Stepwise mutation of a minibinder against a plasmid stabilization protein

The target was a plasmid stabilization protein from Asticcacaulis.

Target sequence: MRLIFATAARDDLRSIGEYIAEDNPTRAITFVAELVTAAKALIIAPYAFALMPRYERSGIRRKPYKRYVIFYRVEDNKIVVIHILNSAQDHEALLLPDT

Starting binder sequence: QYFFIKLPVSADKKKKAKATLIAEDGTEKVRKISYKEYKDLKKILKNKEFQNKMQVVEKDGYFYLGFPRDAEFEDDNGNPILPIPPVKAGKINN

Folding the sequences together gives this model.
């Protein structure tokens, strides 16, 4: 089972690191590593986290990590991290903009 | 591969150092940091265990920090995203 980051999740990791680095560059670099580690732990238990409420047919699951949520989908032989968003954001609008 | 922080390999104890944040389009935002912050950042970037997990490149008088070494990326079509060149002097070259 492979874990990969989609383009949007890569951009999220970059944006999160940039945001934190404005106040604390040291924490920015260690926190990005923490997020990647938390995401890769999904390989051990891909289905452990619940589907996105009210949008279960999308197949998108939510793993909370500190003030962020890792959004991912389990595909044939890989886990795709779709987004990594702050818990306070409107996730529906960002993940499902036309629904 | 993507780089988002650039730090000079040396700094003057009596001056604020510069940590550069690099946007995806290559735009740089300079953050002045204390010498203590500079030393803390440099210590992490030079740490072997950190370098085994995070991409750190030393080139042209700077450390560049990228994404974790074992992270895999794919585009919307499922094709592997090839490493992009580090943000080098040549990107903003004019």
């Amino acid at each position: 089972m492979r874990l990969i980051f989609a383009t949007a999740a890569r951009d999220d990791l970059r944006s999160i690191g940039e945001y934190i680095a404005e106040d604390n560059p040291t924490r920015a670099i260690t926190f990005v590593a923490e997020l990647v580690t938390a995401a890769k732990a999904l390989i051990i238990a891909p289905y452990a986290f619940a589907l996105m409420p009210r949008y279960e047919r999308s197949g998108i699951r939510r793993k909370p990590y500190k003030r962020y949520v890792i959004f991912y989908r389990v595909e044939d032989n890989k886990i795709v991290v779709i987004h990594i968003l702050n818990s306070a954001q409107d996730h529906e609008a960002l993940l499902l903009p036309d629904t | 591969q993507y780089f988002f922080i650039k730090l000079p390999v040396s700094a003057d104890k009596k001056k604020k150092a510069k940590a550069t944040l690099i946007a995806e389009d290559g735009t740089e935002k300079v953050r002045k940091i204390s010498y203590k912050e500079y030393k803390d950042l440099k210590k992490i970037l030079k740490n072997k265990e950190f370098q085994n997990k995070m991409q750190v490149v030393e080139k042209d008088g700077y450390f560049y920090l990228g994404f974790p070494r074992d992270a895999e990326f794919e585009d919307d079509n499922g094709n592997p995203i090839l490493p992009i060149p580090p943000v080098k002097a040549g990107k903003i070259n004019n």

All structures and effects were computed rather than measured, each effect by comparing predicted interfaces.

1. P68T left the ranking about the same. This binder loop mutation replaced a rigid proline with a small polar residue, but neither version could be placed reliably on the target. The starting design remained the parent sequence.

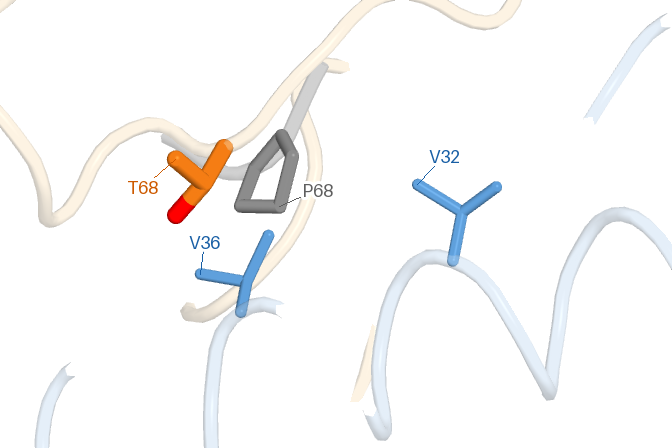
P68T near target Val32 and Val36, with the old side chain in gray, the new one in orange and target residues in blue. The close-ups each come from a single predicted structure, whose polar contacts are dashed; the discussion ignores those that don't recur across predictions.

2. K29Q was not expected to change affinity. It removed a positive charge from the binder's third strand, and Gln29 found no consistent partner on the target. The mutation was not kept.

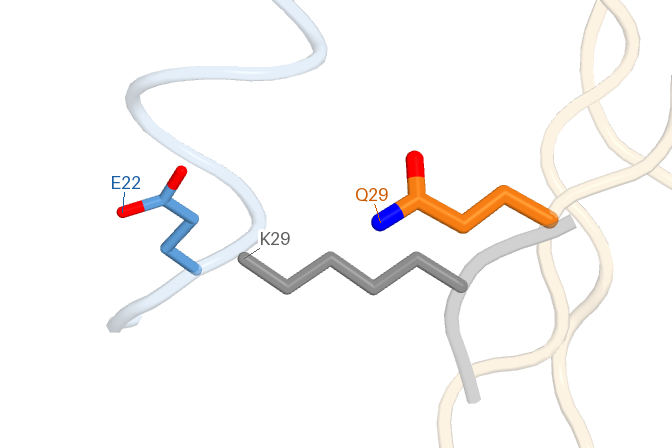
K29Q with target Glu22.

3. R31E+F50Y ranked lower and was discarded. The pair reversed a charge in the binder's third strand and added a hydroxyl to an aromatic ring in its second helix. Placement was uncertain before and after, so contacts could not explain the decline or assign it to either mutation.

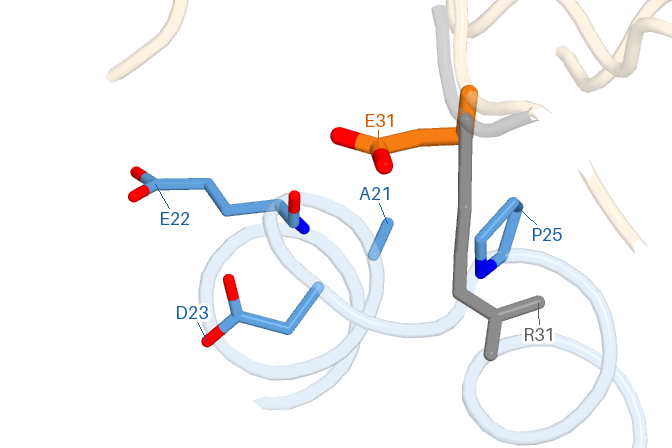
R31E with target Ala21, Glu22, Asp23 and Pro25, the old binder overlaid on the new pose.

4. F4D made no appreciable difference to the ranking. An acid replaced an aromatic ring in the binder's first strand and formed no persistent contact with the target. The parent sequence stayed the same.

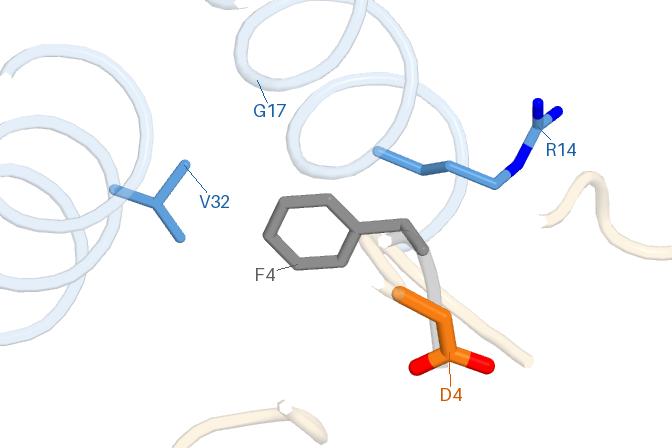
F4D with target Arg14, Gly17 and Val32.

5. With E37M, predicted affinity was essentially unchanged. Exchanging an acid for a flexible hydrophobic side chain in the binder's first helix left the binding mode unresolved, and the mutation was dropped.

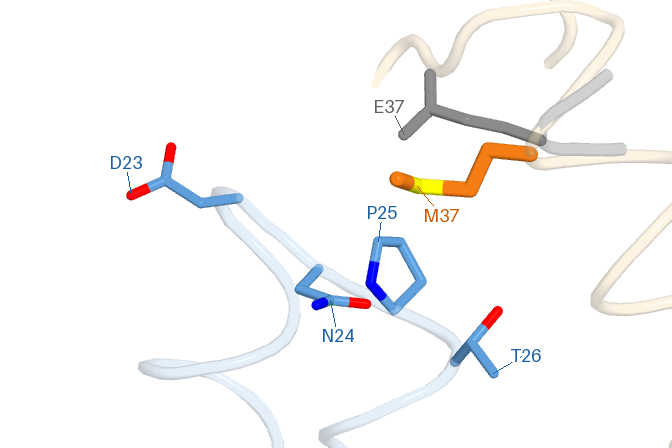
E37M with target Asp23, Asn24, Pro25 and Thr26.

6. L21K ranked level with the parent sequence and was not retained. The new lysine, in the binder's second strand, lay against target Glu18, but this pairing of opposite charges brought no evident benefit.

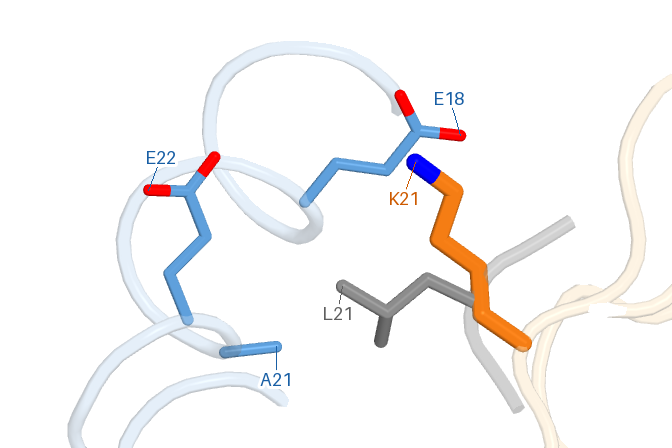
L21K with target Glu18, Ala21 and Glu22.

7. L41V had little effect on rank. Leu41, in the binder's first helix, had no reliable placement, whereas Val41 rested against Pro25 and Thr26 of a target helix. That contact was apparently insufficient, and the starting design was kept.

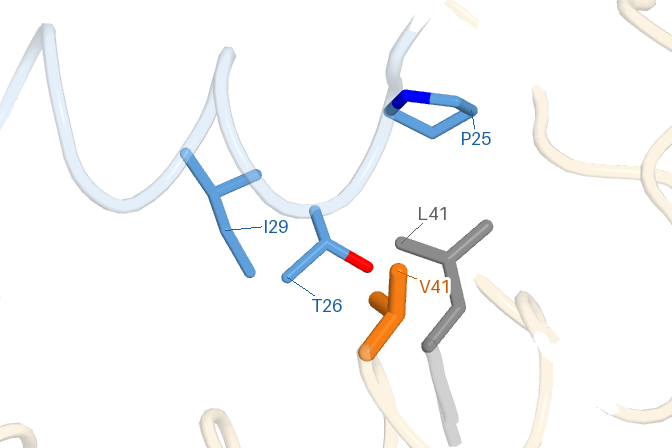
L41V with target Pro25, Thr26 and Ile29.

8. E37D+L41I was expected to be a much stronger binder and became the parent sequence. The binder's first helix now had a defined seat, with Asp37 against target Pro25 and Ile41 against target Pro25, Thr26 and Ile29. Isoleucine is one carbon larger than valine, which may have helped it reach Ile29 on this largely nonpolar patch. This step alone could not separate the two mutations.

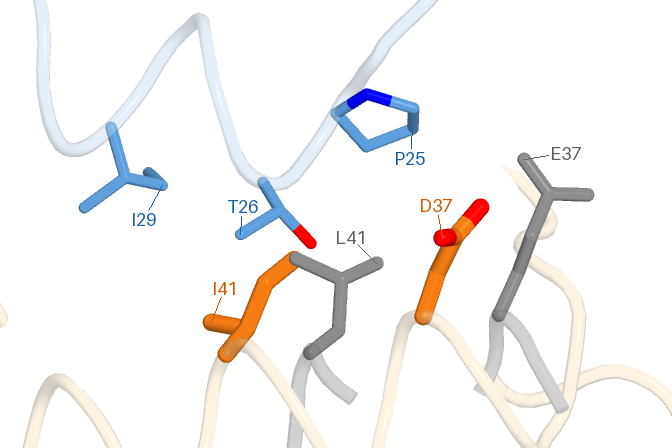
E37D+L41I with target Pro25, Thr26 and Ile29.

9. I81R ranked higher and was carried forward. Ile81, in the binder's seventh strand, had only grazed target Thr7 and Arg10. In a shifted pose, Arg81 hydrogen-bonded through its backbone to target Arg73 and lay against target Glu75, though near the like charge of target Lys78. Binder Glu74 lost its backbone hydrogen bond with target Thr7. The new polar contacts may have outweighed these costs.

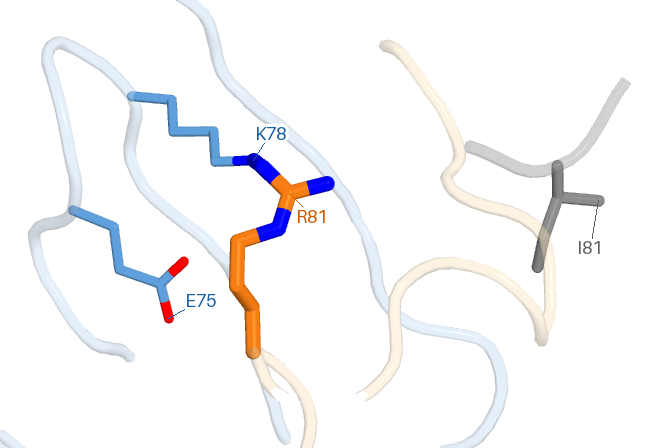
I81R with target Glu75 and Lys78, the old binder overlaid on the new pose.

10. I41L was expected to reduce affinity sharply and was rejected. Leucine touched the same target residues, Pro25, Thr26 and Ile29, but the pose moved. Binder Arg31 gained contact with target Glu22, while binder Asp37 left target Pro25, binder Pro68 left target Lys40, and binder Glu72 lost its backbone pairing with target Leu3. This reversal isolated the importance of Ile41. Since the two side chains are isomers, shape probably mattered more than hydrophobicity.

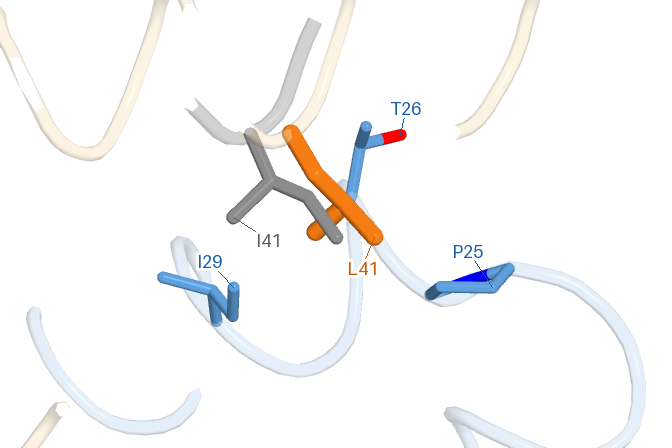
I41L with target Pro25, Thr26 and Ile29.

11. F50V ranked far lower and was not kept. Phe50, in the binder's second helix, had covered target Ile29 and Ala33, and with valine the binder could no longer be positioned with confidence. The smaller side chain probably could not fill the space over this hydrophobic surface.

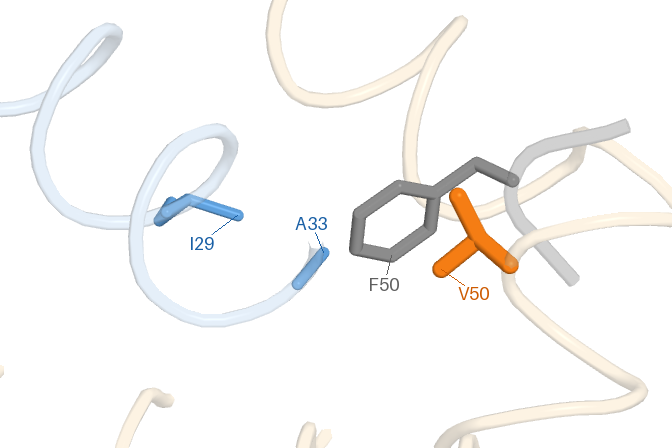
F50V with target Ile29 and Ala33.

12. L65R was expected to be a much weaker binder, so the parent sequence stood. Leu65, in the binder's fifth strand, had pressed against target Ile29, whereas arginine only skimmed Ile29 and Val32. As the pose shifted, binder Asp40, Phe67 and Arg81 lost their contacts with target Thr26, Val36 and Arg73, respectively. A long, charged side chain seemed poorly suited to this nonpolar site.

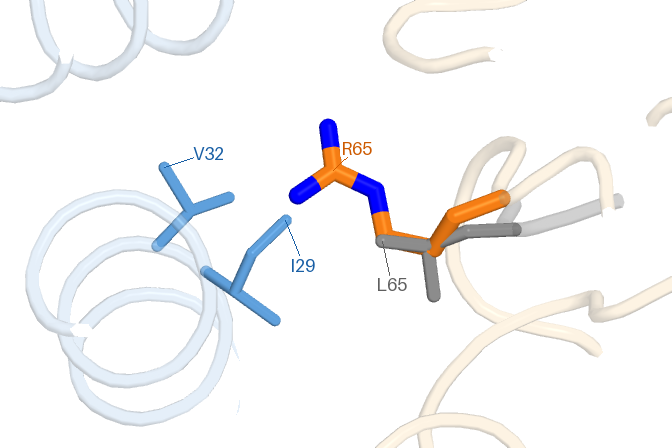
L65R with target Ile29 and Val32.

13. I44V+A71V was expected to enhance affinity and became the parent sequence. In the binder's first helix, Val44 preserved the contact with target Thr30. In a binder loop, Val71 kept alanine's contact with target Phe5 and also reached target Lys40. The pose shifted, bringing binder Glu74 against target Ala6 and separating binder Leu21, Phe67 and Pro68 from target Glu18, Arg10 and Lys40, respectively. Fuller packing at position 71 was a plausible cause, but neither mutation was tested alone.

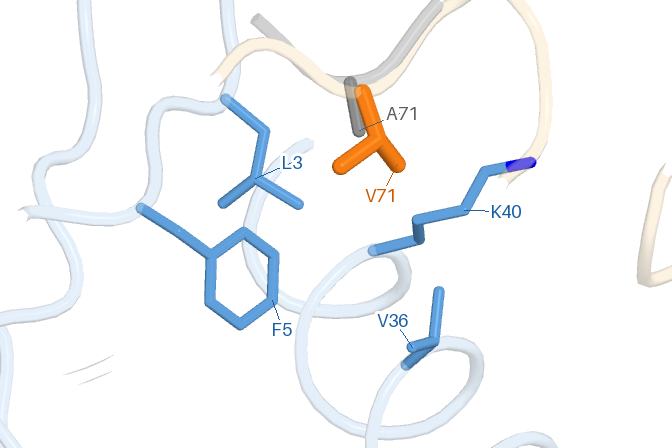
A71V with target Leu3, Phe5, Val36 and Lys40.

14. L21M+D70A ranked lower and was set aside. Binder Met21 reached target Glu18, where leucine had no consistent partner. In a binder loop, however, Ala70 gave up the salt bridge between Asp70 and target Lys40 and only brushed target Leu3. The pose moved, and binder Glu74 left target Ala6. The lost charge pair was the likelier cause, although the mutations were not separated.

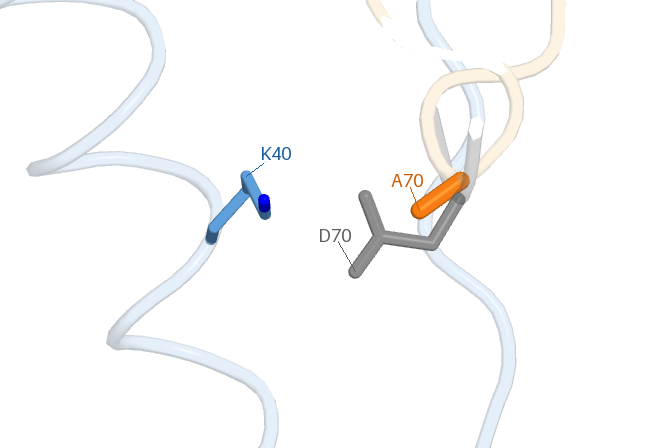
D70A with target Lys40.

15. F4N was expected to be a stronger binder and was adopted. Neither side chain at this position in the binder's first strand held a lasting target contact, so the effect was presumably indirect. Binder Val71 gained contact with target Leu3, binder Phe73 reached target Leu13, and binder Glu74 hydrogen-bonded to the backbone of target Thr7. Binder Glu24 lost its packing and salt bridge with target Arg10, and binder Met54 left target Val36. Aspartate here had made no difference in step 4, but that parent sequence lacked a settled binding mode.

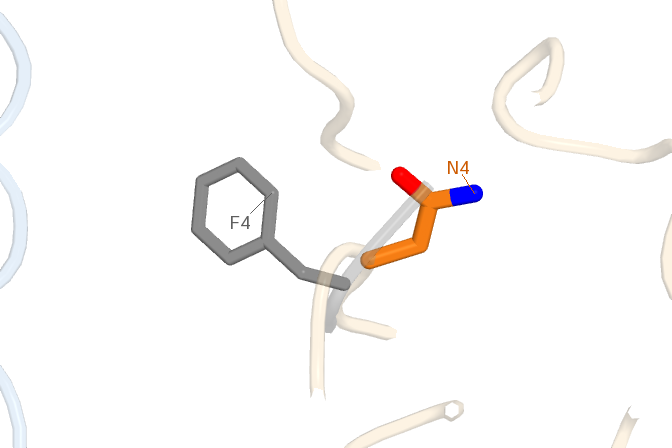
F4N, with no target residue close enough to be drawn.

16. K53Y+L65V ranked far lower and was discarded. Lys53, in the binder's second helix, had only grazed target Thr37, while Tyr53 lay against target Phe5 and Val36 in a different pose. Binder Val65 kept only marginal contact with target Ile29. As in step 12, replacing Leu65 accompanied a large decline, though the bulky tyrosine could also have displaced the binder.

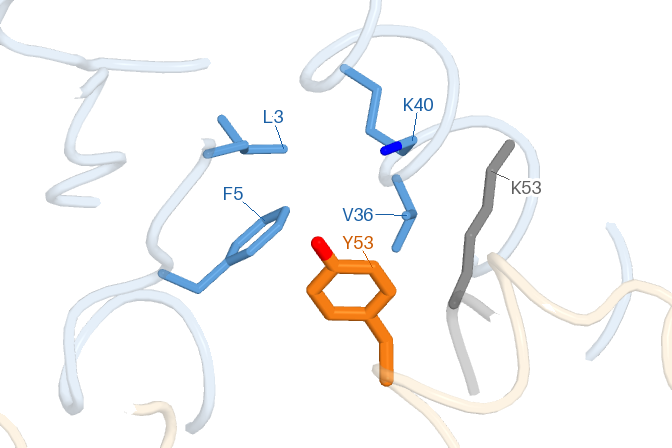
K53Y with target Leu3, Phe5, Val36 and Lys40, the old binder overlaid on the new pose.

17. D70N was expected to reduce affinity greatly and was not kept. Asparagine is close to aspartate in size but uncharged, and the salt bridge from this binder loop to target Lys40 dwindled to a faint contact. Binder Phe67 also left target Val32. Together with step 14, this suggested that position 70 needed its negative charge.

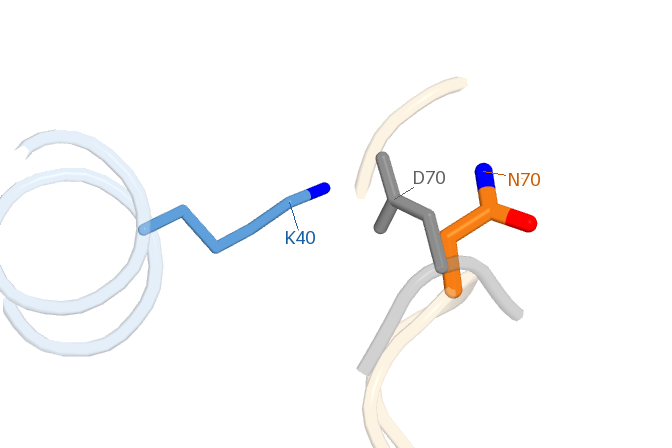
D70N with target Lys40.

The best design came from step 15 and carried F4N+E37D+L41I+I44V+A71V+I81R. It ranked far higher than the starting design and had a confidently predicted interface.

Final binder sequence: QYFNIKLPVSADKKKKAKATLIAEDGTEKVRKISYKDYKDIKKVLKNKEFQNKMQVVEKDGYFYLGFPRDVEFEDDNGNPRLPIPPVKAGKINN

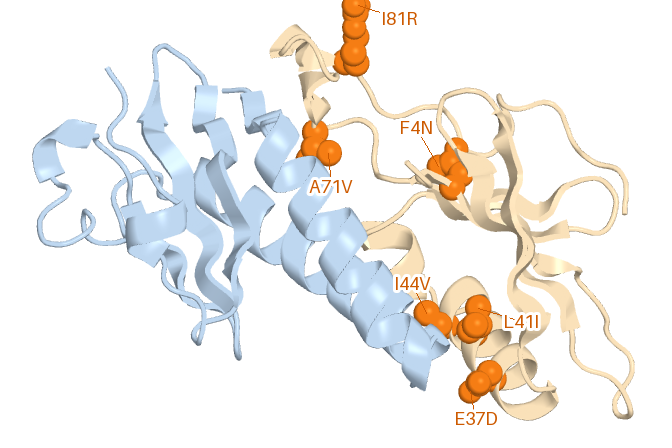
The final complex, with the target in pale blue, the binder in pale orange and side chains that differ from the start as orange spheres.

The predictions favored hydrophobic coverage of the target helix running from Pro25 to Lys40. Target Ile29 was central, contacted by binder Ile5, Ile41, Phe50 and Leu65. The preferred side chains were isoleucine at binder position 41, a large aromatic ring at 50 and leucine at 65. Around them, binder Asp37 met target Pro25, binder Val44 met target Thr30, and binder Phe67 covered target Val32 and Val36. Toward the end of this helix, target Lys40 called for an acid at binder position 70.

The favored design also engaged the target's first strand and the start of the following helix, although most of these contacts were not tested by mutation. Binder Val71 and Phe73 flanked target Phe5, and binder Glu72 and Glu74 paired with the strand's backbone. Binder Glu72 and Asp76 formed salt bridges with target Arg2 and Arg10, respectively. Binder Asn4 and Arg81 each improved the ranking but had no steady target contact in the final model.

The predictions argued against leucine at binder position 41, a small side chain at 50, arginine at 65 and loss of the charge at 70. New contacts gave no net benefit when they came with weaker packing on target Ile29 or loss of the salt bridge to target Lys40.